A nanobody against a PIN domain protein from Thiotrichaceae

A tryptophan on one of the target's helices was the landmark of this site, its broad ring lying among aliphatic and acidic neighbours. The target was a PIN domain-containing protein from Thiotrichaceae, and the binder was a nanobody of 112 residues. Every structure and outcome here was computed, with predictions rather than assays deciding each comparison.

The target sequence: MALTYLDTSALAKWYLNEPRANEFSTWIQEQDDTHISSLTVTEFRCLLARRRRTREFSMEIEQWVFATFEMDIHDGHLIVHPLNDLHASGAVHLINSLPTVALRSLDAMHLSIARDIGARVIVTADRVMVEAANLLGFQVVRFD

The starting nanobody: EVQLVESGGGLVQAGGSLRLSCVASGITSGLDFMAWYRQPPGNERDWVATIVDDRTVYADSVKGRFTVSRDNAKNTLYLQMNSLEPEDTATYYCWDYTRKIWGQGTLVTVSS

The predicted pose of the binder on its target:
């Protein structure tokens, strides 16, 4: 099977009340495993903290949702790849090579990591990521 | 395989009560981390209540009126809704945080 990379916008649909969450849940159940990065872990933690601050979660729910995410990593459903300086250099290159796309730094980091690990499929709910990933020759599974 | 099916919705007068059920099938362990959400007509789906083990947490709009419980022997999650208001009109969904499954929903209509 082709190596599939999820950005944080896609991952959120698995754990949270999001548009098209039911579709995402059906889709991911058909996958053996999916790939994320250390960047994803940090971004998801921040996303949960933001939901707590806007009173969508209590602190207890925030902690239990993150624990569920950690268990999915432990059980091998999500494979976490490390982040390093070569990904940052790669992200600069990707931004330079896509001048017509409003690619943000963290989006470029995700793409740099995905390329480094040999991903062929990008899963995203971010329209900018869809555009950038298509231009870079990835297959795109979109949930925007 | 694993499915959540809600039931117990219907038409009720303001001030009335309803009890919703969410029956899980195809599971081998209990319903340890569950929630109720609701979607008012024409609006986004909103959180109602969560149960984690023996602890419950409620949205401010339903505190004191709604109670979540479960019976793991029957693989069933319940939502007892009292003192219903027209603003409680919505399709109610159960959500399993662990298995990441949504139910298909049950409609509650509260008439004034």
């Amino acid at each position: 099977m082709a190596l599939t990379y999820l950005d944080t916008s896609a991952l959120a649909k698995w754990y949270l009340n999001e548009p098209r969450a039911n579709e995402f849940s059906t889709w991911i159940q058909e996958q053996d495993d999916t790939h994320i990065s250390s960047l994803t872990v940090t971004e998801f933690r921040c996303l949960l903290a933001r939901r707590r601050r806007t009173r969508e979660f209590s602190m207890e729910i925030e902690q239990w949702v993150f624990a569920t995410f950690e268990m999915d990593i432990h059980d091998g459903h999500l494979i976490v790849h490390p982040l390093n300086d070569l990904h940052a250099s790669g992200a600069v290159h990707l931004i330079n090579s896509l001048p017509t796309v409003a690619l943000r730094s963290l989006d470029a980091m995700h793409l740099s990591i995905a390329r480094d690990i040999g991903a062929r499929v990008i899963v995203t709910a971010d329209r900018v990521m869809v555009e950038a990933a298509n231009l870079l020759g990835f297959q795109v599974v979109r949930f925007d | 395989e694993v499915q959540l099916v809600e039931s117990g919705g219907g038409l009720v007068q303001a001030g009335g009560s309803l009890r919703l059920s969410c029956v899980a099938s195809g599971i081998t362990s209990g319903l340890d981390f569950m929630a109720w959400y609701r979607q008012p007509p024409g609006n986004e789906r909103d959180w109602v209540a969560t149960i984690v083990d023996d602890r419950t947490v409620y949205a401010d709009s339903v505190k004191g009126r709604f109670t979540v419980s479960r019976d793991n022997a029957k693989n069933t999650l319940y939502l007892q809704m009292n003192s219903l208001e027209p603003e409680d009109t919505a399709t109610y969904y159960c959500w399993d945080y662990t298995r990441k499954i949504w139910g298909q929903g049950t409609l509650v209509t509260v008439s004034s």

Residues are numbered sequentially along each chain, without an antibody numbering scheme. That landmark was the target's Trp64, which shared a helix with Glu60, Ile61, Val65, Thr68 and Asp72. The nanobody met this helix largely through its CDR loops, while CDR3 and the framework also reached the target's stretch from Trp14 to Ser25. Each variant carried one substitution, made on the running best and compared with it.

We begin with F33E in CDR1, where the binder's Phe33 rested against the target's Trp64 and Val65. Our model suggested that F33E hindered recognition of the target. The variant could not be placed reliably, so there were no new contacts to read. Presumably a charged carboxylate, which is costly to strip of water, was a poor replacement for a ring on this hydrophobic surface. The starting design remained the running best.

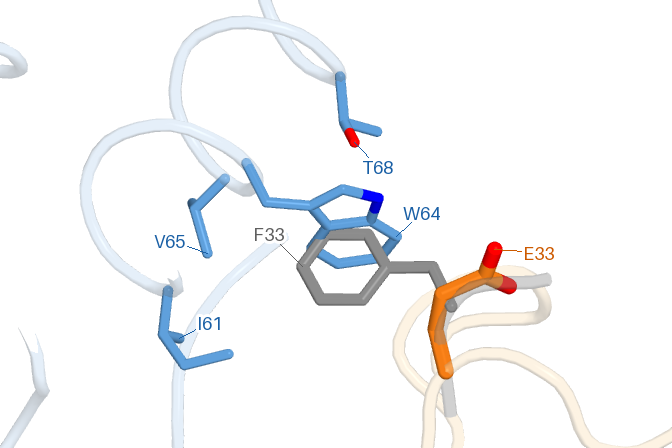
F33E beside the target's Ile61, Trp64, Val65 and Thr68, with the old side chain in gray, the new one in orange and target residues in blue. The close-ups each come from a single predicted structure, whose polar contacts are dashed; only those that persist from model to model count as bonds in the text.

Next came W95F in CDR3, where the binder's Trp95 only grazed the target's Trp14 and Tyr15. Computationally, the binder carrying W95F bound very favorably compared with the running best. Phe95 touched the same residues just as lightly, but contacts shifted elsewhere. The binder's Arg45 gained a hydrogen bond to the target's Asn22, and its Trp102 settled against the target's Ala21, while a salt bridge from the binder's Asp60 to the target's Arg55 disappeared. The smaller ring may have let the neighbouring framework sit more snugly. W95F was carried forward.

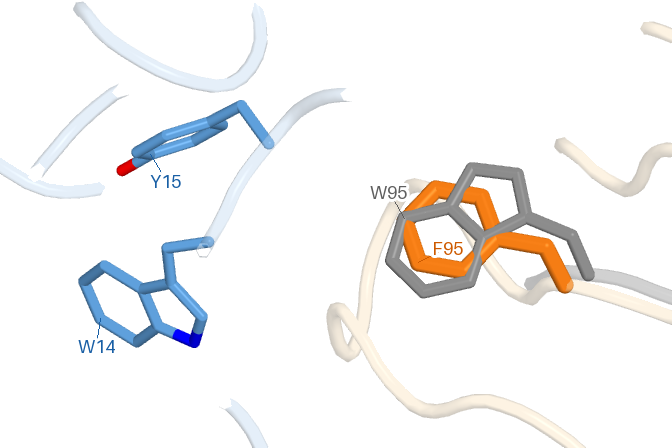
W95F with the target's Trp14 and Tyr15.

In CDR2, V52Y replaced a valine that leaned on the target's Trp64. With V52Y, the prediction ran, the binder might well bind the target more avidly. Tyr52 kept that contact, and the binder's Arg55 now lay against Trp64 too. A longer side chain probably covered the indole better than the short valine had, although the arginine may have contributed. This variant became the running best.

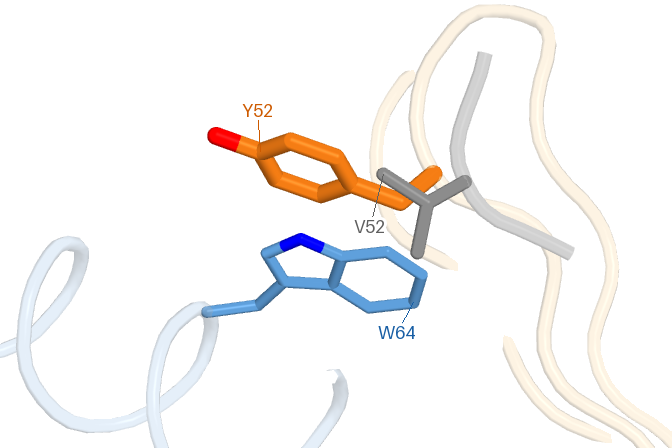
V52Y with the target's Trp64.

At the same position, Y52W exchanged the tyrosine lying against the target's Trp64 for a tryptophan. Next to the running best, the Y52W variant was predicted to bind far worse. The new ring still met Trp64, so the contacts alone did not explain the drop. One possibility was that a rigid double ring was too bulky to fit comfortably there. Tyr52 stayed.

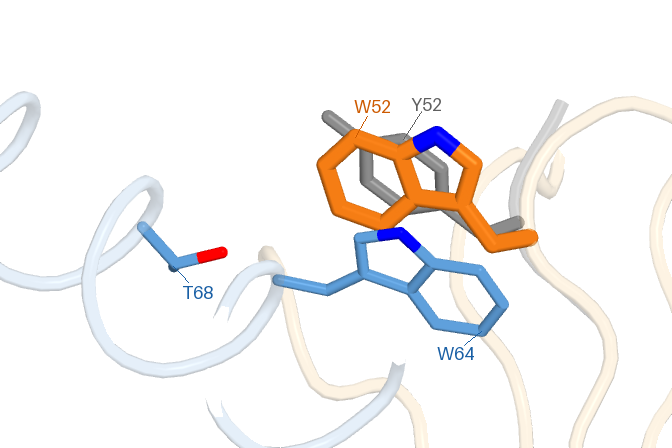
Y52W with the target's Trp64 and Thr68.

F33Y added a hydroxyl to the CDR1 ring that sat against the target's Trp64 and Val65. If the binder underwent F33Y, its complex with the target was expected to form much less readily. No trustworthy arrangement of the pair emerged. As with glutamate, the likely trouble was polar oxygen in a hydrophobic spot, here perhaps compounded by crowding at the tip of the ring. Phe33 was retained.

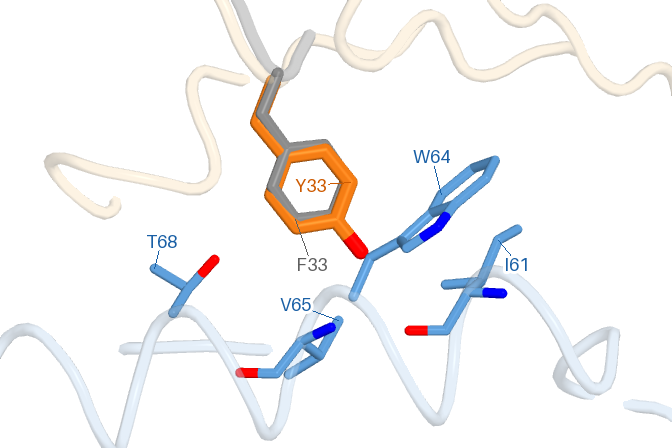
F33Y laid onto the earlier design's pose, with the target's Ile61, Trp64, Val65 and Thr68.

Back in CDR2, Y52M put methionine in place of the tyrosine whose partner was the target's Trp64. The model suggested that Y52M left affinity for the target higher than before. Met52 reached the target's Glu60 and Ile61 as well as Trp64. The binder's Asp53 also came against Trp64, while its Arg55 lost that contact. A long, flexible side chain could plausibly follow the helix surface better than a short valine or a stiff ring. Y52M joined W95F in the running best.

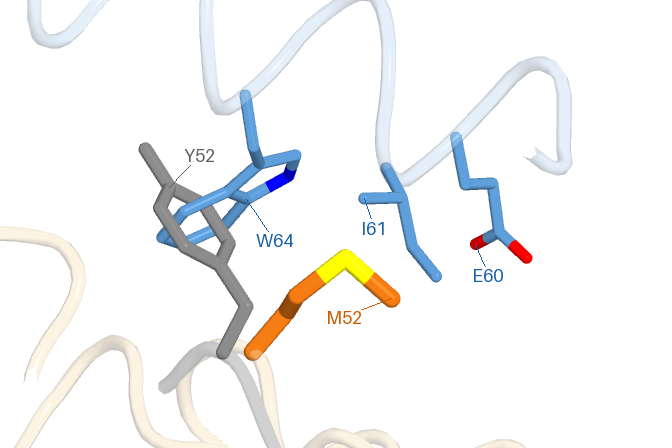
Y52M with the target's Glu60, Ile61 and Trp64.

By this point the binder's Phe95 was nestled against the target's Tyr15, and F95V swapped it for valine. Our model suggested that F95V severely hindered recognition of the target. The binding geometry became uncertain. Valine was probably too short to fill the space beside Tyr15, so the earlier gain from trimming tryptophan did not mean that smaller was always better. The phenylalanine was kept.

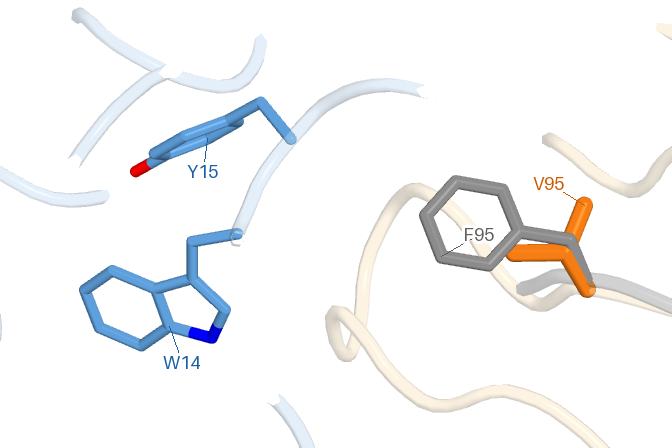
F95V laid onto the earlier design's pose, with the target's Trp14 and Tyr15.

Further along CDR3, Y97L replaced a tyrosine that pressed against the target's Val65. Computationally, the binder carrying Y97L bound very unfavorably compared with the running best. The model found no dependable placement for it. Since leucine is hydrophobic too, the position seemed to need something more, perhaps the reach, flat face or hydroxyl of tyrosine. Tyr97 remained.

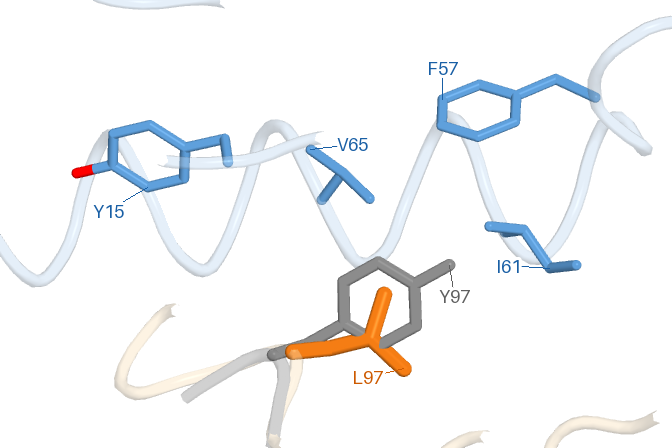
Y97L laid onto the earlier design's pose, with the target's Tyr15, Phe57, Ile61 and Val65.

F33Y was then tried with Met52 in place, the binder's Phe33 still touching the target's Trp64 and Val65. With F33Y, the binder was predicted to bind the target far less avidly. Again its position could not be settled. The same result with either tyrosine or methionine at position 52 suggested that the difficulty lay with the hydroxyl itself. The running best was unchanged.

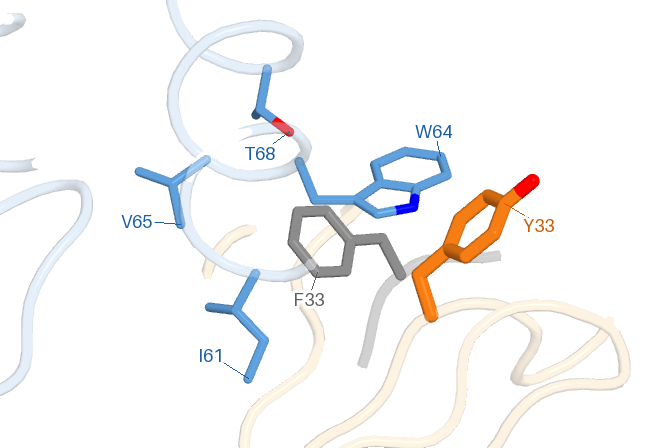
F33Y with the target's Ile61, Trp64, Val65 and Thr68.

K100L altered a CDR3 lysine that lay along the target's Trp14 and Tyr15, formed a salt bridge with Asp72 and made a backbone hydrogen bond to Ser25. Next to the running best, the K100L variant bound far worse in the prediction. It yielded no convincing complex. Lysine offers both a hydrocarbon stem for aromatic neighbours and a positive tip for an acid. Leucine lacks that length and charge, and either loss may have mattered. Lys100 stayed.

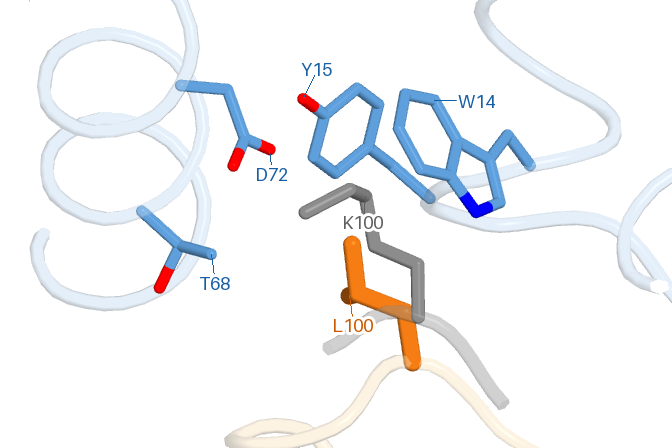
K100L with the target's Trp14, Tyr15, Thr68 and Asp72.

F95L put leucine in place of the CDR3 ring adjoining the target's Tyr15. If the binder underwent F95L, its complex was expected to form much less readily. Leu95 made no consistent contact with the target, and the binder's Arg45 lost its hydrogen bond to the target's Asn22. Taken with valine and tryptophan, this suggested that a single flat ring was the size and shape that seated the surrounding interface. Phe95 was kept.

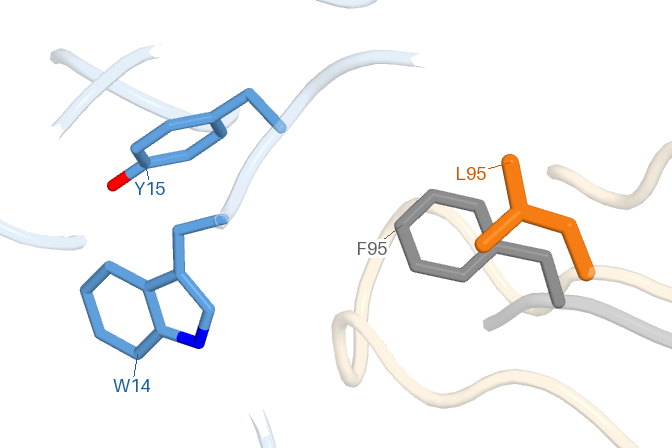
F95L with the target's Trp14 and Tyr15.

In CDR2, the binder's Arg55 now formed a salt bridge with the target's Glu60, and R55Y replaced it with tyrosine. The model suggested that R55Y left affinity far lower than before. How this variant would sit on the target was unclear. A neutral ring cannot form a salt bridge, which was the likeliest explanation. The substitution was set aside.

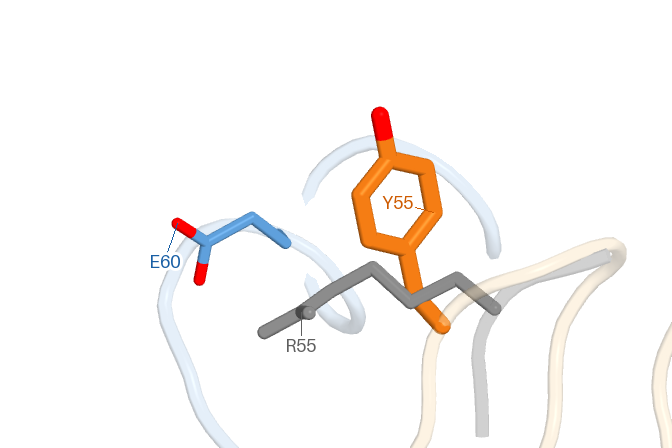
R55Y with the target's Glu60.

R55K changed that same arginine, paired with the target's Glu60, to lysine. Our model suggested that R55K did not appreciably affect recognition of the target. Lys55 preserved the salt bridge and also rested against Glu60. Positive charge therefore seemed to matter more than which side chain supplied it. With no clear gain, the running best kept arginine.

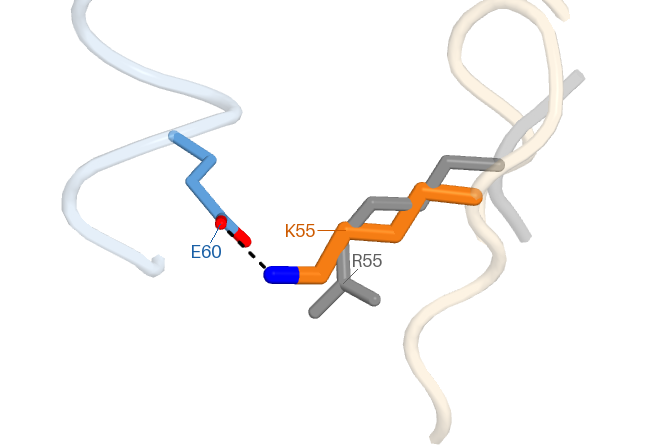
R55K with the target's Glu60.

In CDR1, D32F replaced an aspartate that only brushed the target's Trp64. Computationally, the binder carrying D32F bound unfavorably compared with the running best. Phe32 made equally faint contact, so the contacts offered no clear reason. The ring may have been left exposed to water, or the aspartate may have helped shape the loop. Asp32 was retained.

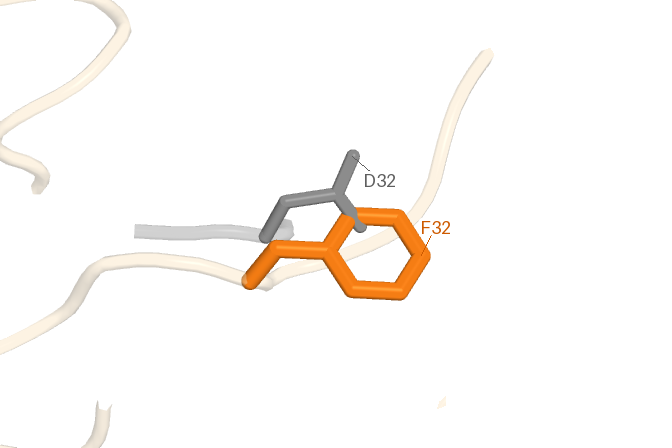
D32F, with no target residue close enough to be drawn.

M52I exchanged the CDR2 methionine spanning the target's Glu60, Ile61 and Trp64 for isoleucine. With M52I, the model indicated, the binder might well bind less avidly. Ile52 touched the same residues, but the binder's Val57 came away from the target's Ile61, and its Phe95 from the target's Tyr15. Branching close to the backbone, a feature shared with valine, may have nudged the nanobody out of its closest fit. Met52 stayed.

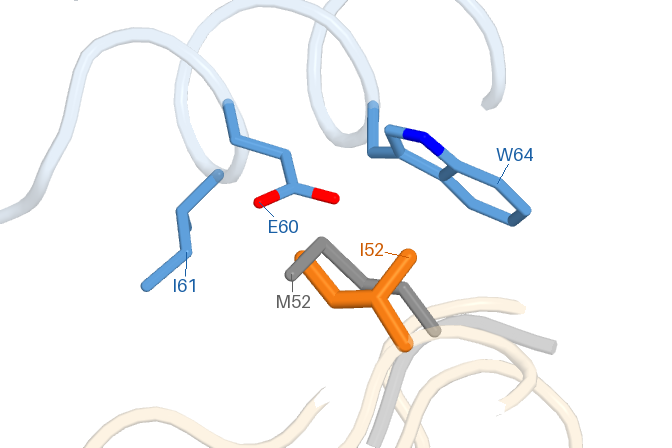
M52I with the target's Glu60, Ile61 and Trp64.

The best design overall thus carried W95F and methionine at position 52, reached through V52Y and then Y52M. It was predicted to bind far better than the start, with a confidently modelled interface.

The final nanobody: EVQLVESGGGLVQAGGSLRLSCVASGITSGLDFMAWYRQPPGNERDWVATIMDDRTVYADSVKGRFTVSRDNAKNTLYLQMNSLEPEDTATYYCFDYTRKIWGQGTLVTVSS

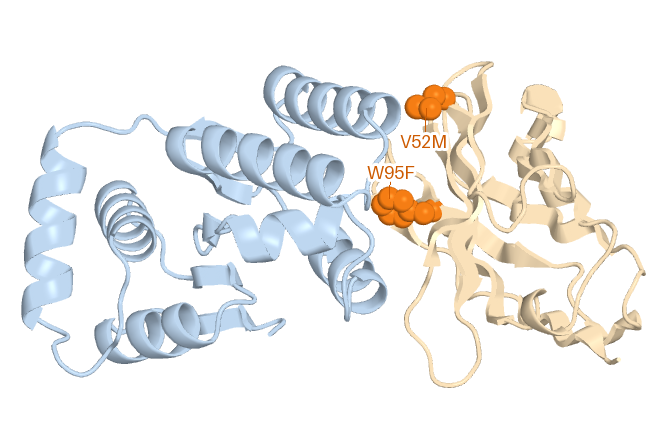
The whole final complex, with the target in pale blue, the binder in pale orange and the side chains that differ from the start as orange spheres.

So what did this target want from a binder? Against its Ile61, Trp64 and Val65, the predictions favored hydrophobic side chains of particular shapes: phenylalanine at binder position 33, flexible methionine at 52 and tyrosine at 97. Beside the target's Tyr15, they favored phenylalanine at 95. They also favored positive charges facing the target's acids, with arginine or lysine at 55 for Glu60 and lysine at 100 for Asp72. The binder's framework completed the modelled interface, with Trp47 on the target's Ile61 and Tyr37, Arg45, Trp102 and Gly103 around its Asn17 and Asn22, though these positions were never varied.

The predictions argued against polar groups at binder position 33, excess bulk or early branching at 52, the aliphatic replacements tried at 95 and 97, a return to tryptophan at 95, and loss of either positive charge. An added ring at the peripheral position 32 was also disfavored. They favored hydrophobic surface only where its size and shape suited the target.